# Editing a minibinder against a tetratricopeptide repeat protein

The target is a tetratricopeptide repeat-containing protein from an unclassified Candidatus Kentron, and the sequence used here may be a single domain of it. The site is a mostly helical surface with adjoining loops, offering a mix of aliphatic, aromatic and polar side chains to an 88-residue minibinder.

Target sequence: MRYRRRDPNNPVLMRAIAQYLDGISDYDEALEEVHELLQVAPDWFMAHNQAGYIKHETRPEETKEHYEKVVSLRPDHYIGYYNLACVYALANEFDKAIEYLETIVDRDDLTESYRIHGWNMDKDSDFDELKKSDKHAKRFAEIAGILNAGRGA

Starting binder: DEVEFLRRLAAGEVSDEEVREFLADAEDEEEAEEKKEFVLFVRINVEEFGEDFKKMLEDEENAEIFLELSRELVRIYLENGRSVAALQ

A model of the two together, with the target as the first chain:
Amino acid sequence: MRYRRRDPNNPVLMRAIAQYLDGISDYDEALEEVHELLQVAPDWFMAHNQAGYIKHETRPEETKEHYEKVVSLRPDHYIGYYNLACVYALANEFDKAIEYLETIVDRDDLTESYRIHGWNMDKDSDFDELKKSDKHAKRFAEIAGILNAGRGA
Amino acid sequence: DEVEFLRRLAAGEVSDEEVREFLADAEDEEEAEEKKEFVLFVRINVEEFGEDFKKMLEDEENAEIFLELSRELVRIYLENGRSVAALQ
Repeated sequence: MRYRRRDPNNPVLMRAIAQYLDGISDYDEALEEVHELLQVAPDWFMAHNQAGYIKHETRPEETKEHYEKVVSLRPDHYIGYYNLACVYALANEFDKAIEYLETIVDRDDLTESYRIHGWNMDKDSDFDELKKSDKHAKRFAEIAGILNAGRGA
Repeated sequence: DEVEFLRRLAAGEVSDEEVREFLADAEDEEEAEEKKEFVLFVRINVEEFGEDFKKMLEDEENAEIFLELSRELVRIYLENGRSVAALQ
């Protein structure tokens, strides 16, 4: 590994290293790093979020399991619901994807979580095919408008 | 020097004016955007880890590793037309 670890059990560094390895497409090493992170912090929701994110387009069942764990660990944080919507959108299950996005907009705590932490879902390519669906495109745009309206500075 | 700025930024000790000066020191627009994304990435880690992030930065070698990682991450994301905000 290029980066020498001073503290092999530091979850802050382990998460950042996994993100870096994923960013350079070293997916085997990224998955190995996040599995070690999960050993150190098995109930930390961001560890599961990172584990779901790596190659999420090609690992739908593993990704879904991790994002379901995120929702279980932090039912008040938007990210698990949002990422499950992404999983279903990539699987062309647009009704389910919209259902998860609806959950975010229908609960004030999740809406606030998204407005604090979220990024612009209009730019998320995971929803590209959903946005082409005549049945779903309008509701997606309405939800995005509601959630993005309060995203801060 | 760069490590000290990182530690101060993580501790909430860097004013908005100091951040603007940090951004203004960029040699070109690409570097200015990299600096802006670096500040964002540090703030994301403060929000998520709080005191654990600050404690991690107390170790000089850990802080240097984080600096190098963050610069590389920011560069990779910007090259792909993305923001580190997507890492939240």

All structures and binding outcomes here are computed rather than measured, so they may be mistaken. Each step makes two edits to the working design, the best binder so far, and its outcome belongs to the pair.

1. In the model, Phe49 to Glu with Leu73 to Ile renders the binder stickier toward the target. Phe49, in binder helix 3, rests against target Val12 and Trp44. Glutamate keeps those contacts and adds a salt bridge to target Arg15, a plausible source of the gain. In helix 5, Ile73 holds on to target Tyr20 but gives up leucine's contact with Gln19. Both edits enter the working design.

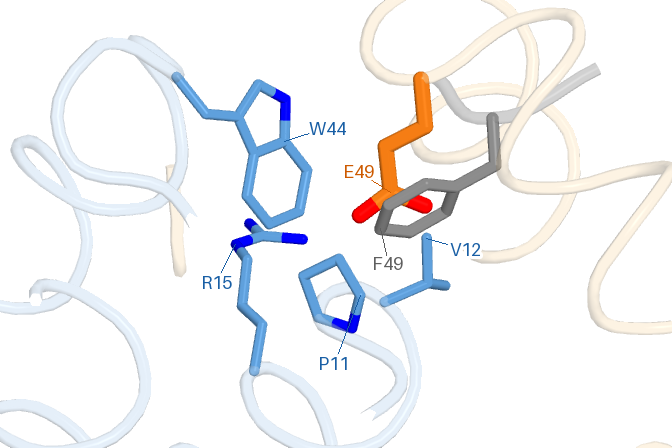
Binder Phe49 to Glu beside target Val12, Arg15 and Trp44, with the old side chain gray, the new one orange and target residues blue. The close-ups each come from a single predicted structure, whose polar contacts are dashed; the text counts only contacts that most of the models share.

2. Glu48 to Lys with Leu69 to Met likely disfavors complex formation, and strongly. Beforehand, Glu48 touches target Met46, while Leu69 in helix 5 nestles among target Tyr3, Ala16, Ile17 and Tyr20. The variant cannot be placed reliably, so its contacts are unknown. Lysine may repel the nearby target Arg15, or flexible methionine may fit less snugly. Neither edit is kept.

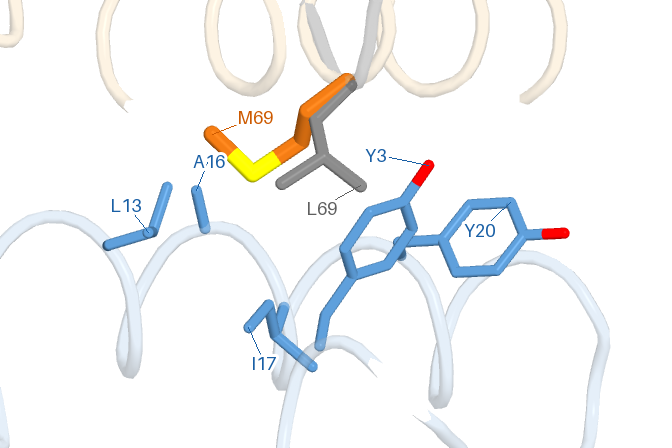
Binder Leu69 to Met, laid onto the earlier design's pose, among target Tyr3, Ala16, Ile17 and Tyr20.

3. With Glu48 to Gln and Ser70 to Ala, predicted affinity rises above that of the working design. Gln48 stays against target Met46 and gains a hydrogen bond to Arg15, suggesting that a neutral amide suits this spot. Binder position 70 makes no lasting target contact either way, though alanine may steady helix 5. Both edits carry forward.

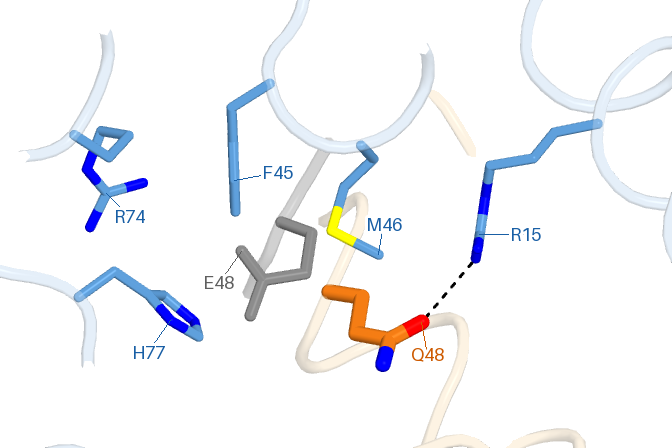
Binder Glu48 to Gln near target Arg15 and Met46.

4. The computed binding call for Gln48 to Glu with Lys54 to Pro is a large loss. Position 48 keeps target Met46 but loses its hydrogen bond to Arg15, and binder Ile76 parts from target Ile24. Position 54 has no stable target contact before or after. However, it lies in helix 4, where proline lacks the backbone hydrogen that helical bonding needs, so a distorted fold may add to the damage. The pair is discarded.

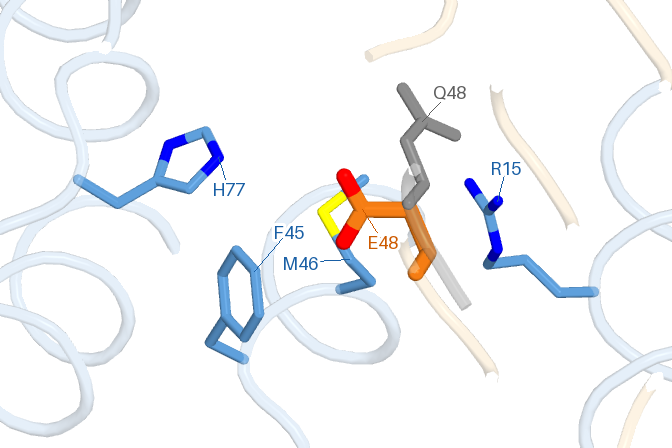
Binder Gln48 to Glu near target Arg15 and Met46.

5. Taken together, Phe41 to Leu and Glu61 to Arg appear to disfavor binding sharply in the model. Phe41 in helix 3 only grazes target Gln19, while Glu61 in helix 5 forms a salt bridge with target Arg5. No trustworthy arrangement emerges for the variant, but putting a positive charge beside the target's arginine-rich N-terminal stretch is a reasonable suspect. The working design stands.

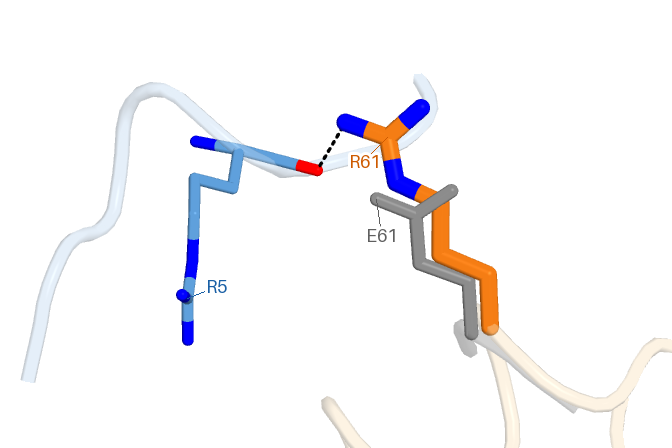
Binder Glu61 to Arg beside target Arg5.

6. The bottom line on Ala85 to Gly with Gln88 to Ser is poorer predicted binding. Both sit in the binder's C-terminal loop. Alanine's methyl group leans on target Trp119, which glycine hardly reaches. Ser88, like glutamine, only skims the surface around target His117. Binder Tyr77 also loses its hydrogen bond to target Tyr53, so a looser tail may disturb neighboring contacts. Both edits are dropped.

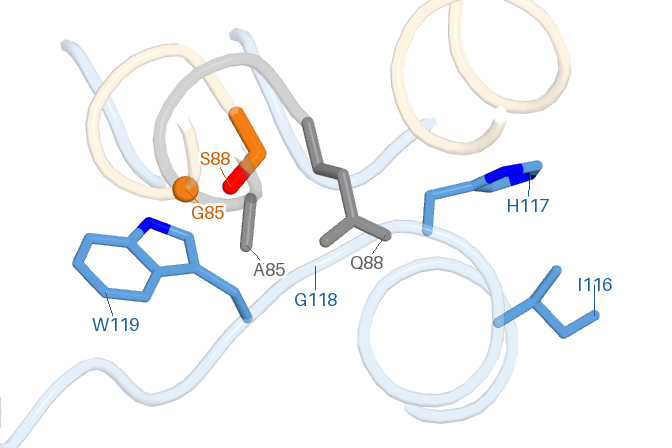
Binder Gln88 to Ser and Ala85 to Gly near target His117, Gly118 and Trp119.

7. Glu72 to Met with Arg82 to Gln is predicted to leave the binder less sticky. Position 72 in helix 5 lies against target Tyr20 either way, while loop position 82 loses a faint contact with target Tyr53. Binder Leu69 also slips away from target Tyr3. These modest shifts do not clearly explain the result, and neither edit is retained.

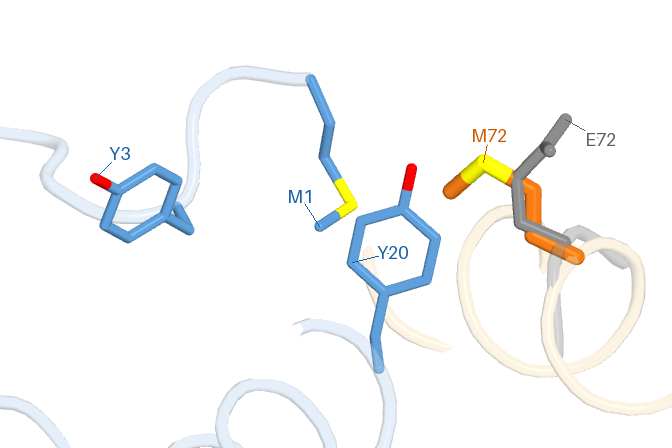
Binder Glu72 to Met with target Met1, Tyr3 and Tyr20.

8. Glu49 to Gln with Ala86 to Lys is expected to leave complex formation about unchanged. Gln49 still meets target Val12 and Trp44 but forfeits the salt bridge to Arg15. In the tail, Lys86 lies along target Trp119, which alanine only brushes, and forms salt bridges with target Asp124 and Asp126. A loss and a gain may be cancelling. The working design keeps Glu49 and Ala86.

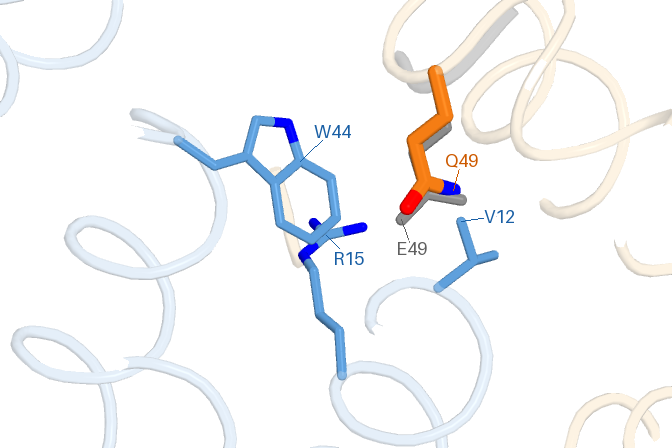
Binder Glu49 to Gln beside target Val12, Arg15 and Trp44.

9. With Glu49 to Trp and Gln88 to Tyr, modelled affinity sinks below that of the working design. Trp49 spreads over target Pro11, Val12, Arg15 and Trp44 but cannot form the salt bridge, and position 88 remains loosely engaged. Contacts shift elsewhere too: binder Phe66 gains target Leu13, for example, while binder Gln48 loses Met46 and binder Ile76 loses Ile24. Bulk seems a poor substitute for the charge pair, and the variant is set aside.

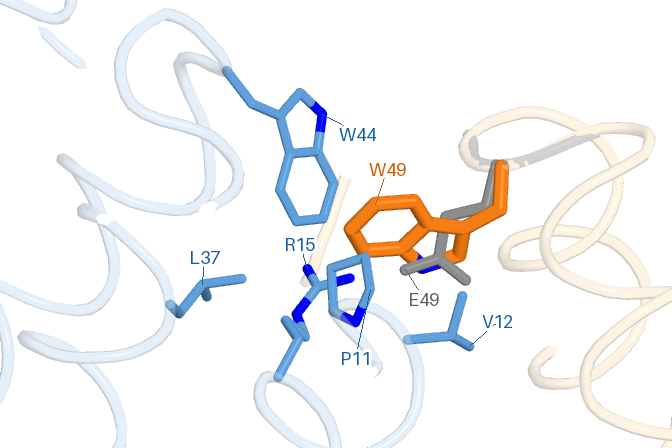
Binder Glu49 to Trp, with the old binder laid onto the new pose, near target Pro11, Val12, Arg15 and Trp44.

10. For Glu72 to Leu with Ala86 to Ile, the predicted binding call is a loss. Leu72 preserves the contact with target Tyr20, and Ile86 meets target Trp119 more fully than alanine does. However, the hydrogen bond from binder Tyr77 to target Tyr53 disappears, which may outweigh the added hydrophobic contact. Neither edit carries forward.

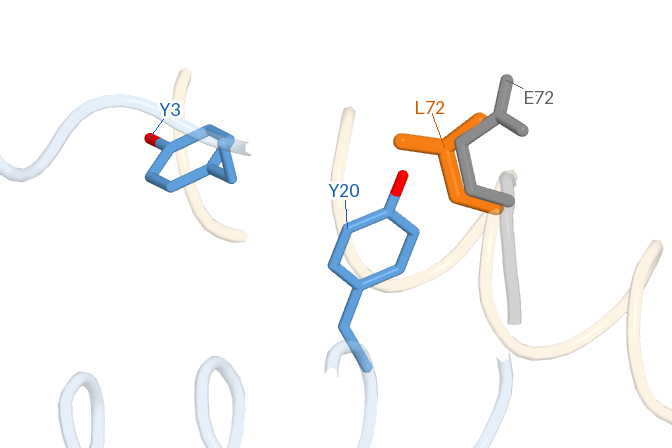
Binder Glu72 to Leu with target Tyr3 and Tyr20.

11. As a pair, Asn45 to Gly and Glu47 to Arg are predicted to disfavor binding. Gly45 gives up a light touch on target Arg15 and may loosen helix 3. Where Glu47 only grazes target Ile116 and His117, Arg47 settles against His117 with a backbone hydrogen bond, but also brings its positive charge near target Arg151. Despite some gains elsewhere, binder Met56, Ile76 and Tyr77 lose their links to target Leu13, Gly23 and Tyr53, respectively. The working design is unchanged.

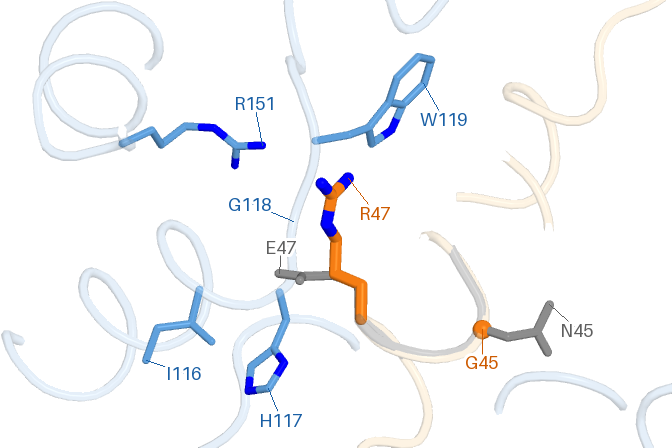
Binder Glu47 to Arg and Asn45 to Gly, with the old binder laid onto the new pose, near target Ile116, His117 and Arg151.

12. The upshot of Phe41 to Tyr with Arg82 to Glu is improved predicted binding. Tyrosine keeps the aromatic ring and adds a hydroxyl, and a glancing contact with target Gln19 becomes a hydrogen bond. Binder Leu87 also comes to rest against Gln19. Glu82 loses arginine's faint contact with target Tyr53 and finds no steady partner, so the changes around Gln19 are the likelier explanation. Both edits join the working design.

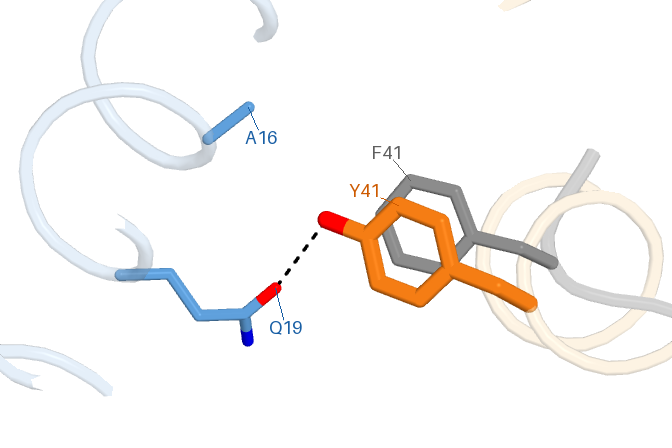
Binder Phe41 to Tyr beside target Ala16 and Gln19.

13. As modelled, Glu72 to Met with Ala85 to Met makes the binder less sticky. Met72 adds target Tyr3 to the existing contact with Tyr20, and Met85 meets target Trp119 as alanine does. The contacts do not explain the decline, although it echoes the earlier variants with a hydrophobic residue at position 72. Both edits are left behind.

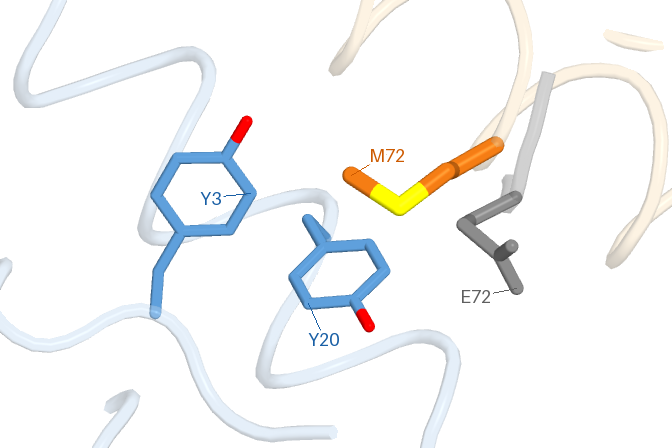
Binder Glu72 to Met beside target Tyr3 and Tyr20.

14. Gln48 to Asp with Leu69 to Phe is expected to disfavor complex formation heavily. Asp48 stays on target Met46 and trades the hydrogen bond with Arg15 for a salt bridge. Phe69 retains target Ile17 and Tyr20 and picks up Tyr3, but loses Met1 and Ala16. The rigid ring may be too large for the space leucine fills. The pair is not adopted.

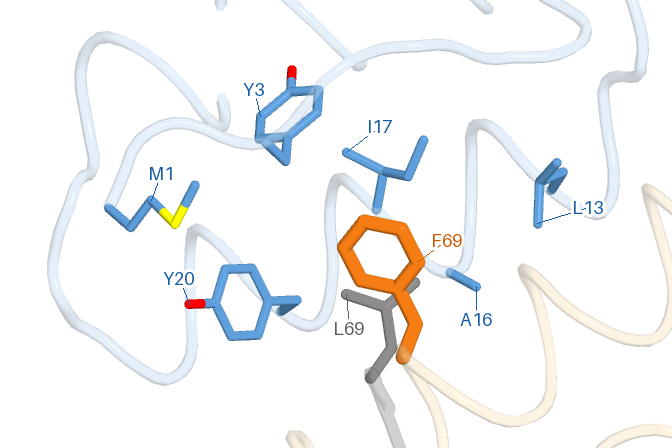
Binder Leu69 to Phe among target Met1, Tyr3, Ala16, Ile17 and Tyr20.

15. With Phe53 to Trp and Leu69 to Val, computed affinity falls far below that of the working design. In helix 4, Trp53 makes fuller contact with target Val12, but binder Met56 loses target Leu13. Val69 keeps target Ala16 and Ile17 and gains Tyr3, yet no longer reaches Met1 or Tyr20, suggesting that it is too short. A new hydrogen bond from binder Asn45 to target Arg15 does not rescue the variant, and neither edit is kept.

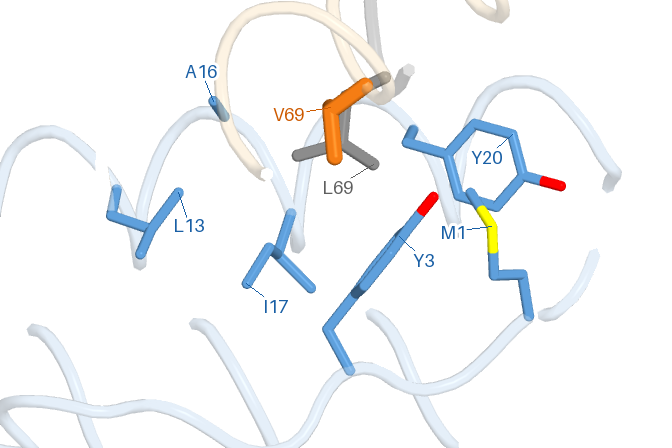
Binder Leu69 to Val among target Met1, Tyr3, Ala16, Ile17 and Tyr20.

The best design overall comes from step 12. It carries Phe41 to Tyr, Glu48 to Gln, Phe49 to Glu, Ser70 to Ala, Leu73 to Ile and Arg82 to Glu. It is predicted to bind far better than the starting binder, and its interface is modelled with confidence.

Final binder: DEVEFLRRLAAGEVSDEEVREFLADAEDEEEAEEKKEFVLYVRINVEQEGEDFKKMLEDEENAEIFLELAREIVRIYLENGESVAALQ

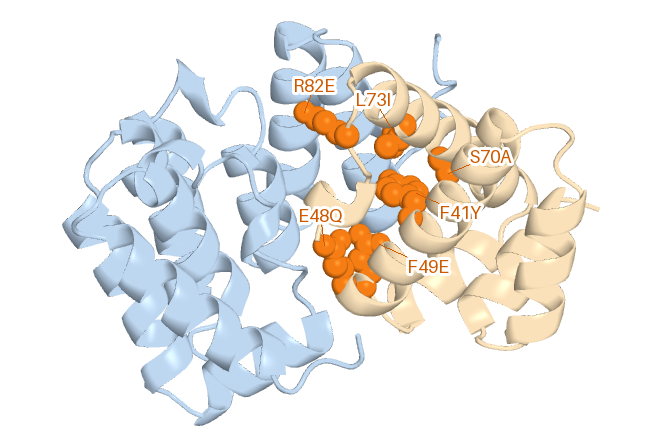
The whole final complex, with the target pale blue, the binder pale orange and side chains that differ from the start as orange spheres.

Against this target, the predictions favor a hydrophobic face on binder helix 5, where Ile65, Phe66, Leu69, Ile73 and Ile76 cover the target helix from Leu13 to Ile24, helped by Met56 from helix 4. Leucine seems the best fit at position 69: variants with methionine, phenylalanine or valine all fare far worse, though each carries a second edit.

Around that face, they favor polar side chains with specific partners. These are binder Tyr41 for target Gln19, binder Gln48 and Glu49 for target Arg15, and binder Tyr77 for target Tyr53. The binder's tail rests on target Trp119, with alanine sufficient at positions 85 and 86.

With the same caution about paired edits, the predictions argue against positive charges at binder positions 47, 48 and 61, hydrophobic replacements for Glu72, and proline or glycine at the helical positions tried. Extra contact from a larger side chain does not reliably improve predicted binding, especially when an existing salt bridge or hydrogen bond is lost along the way.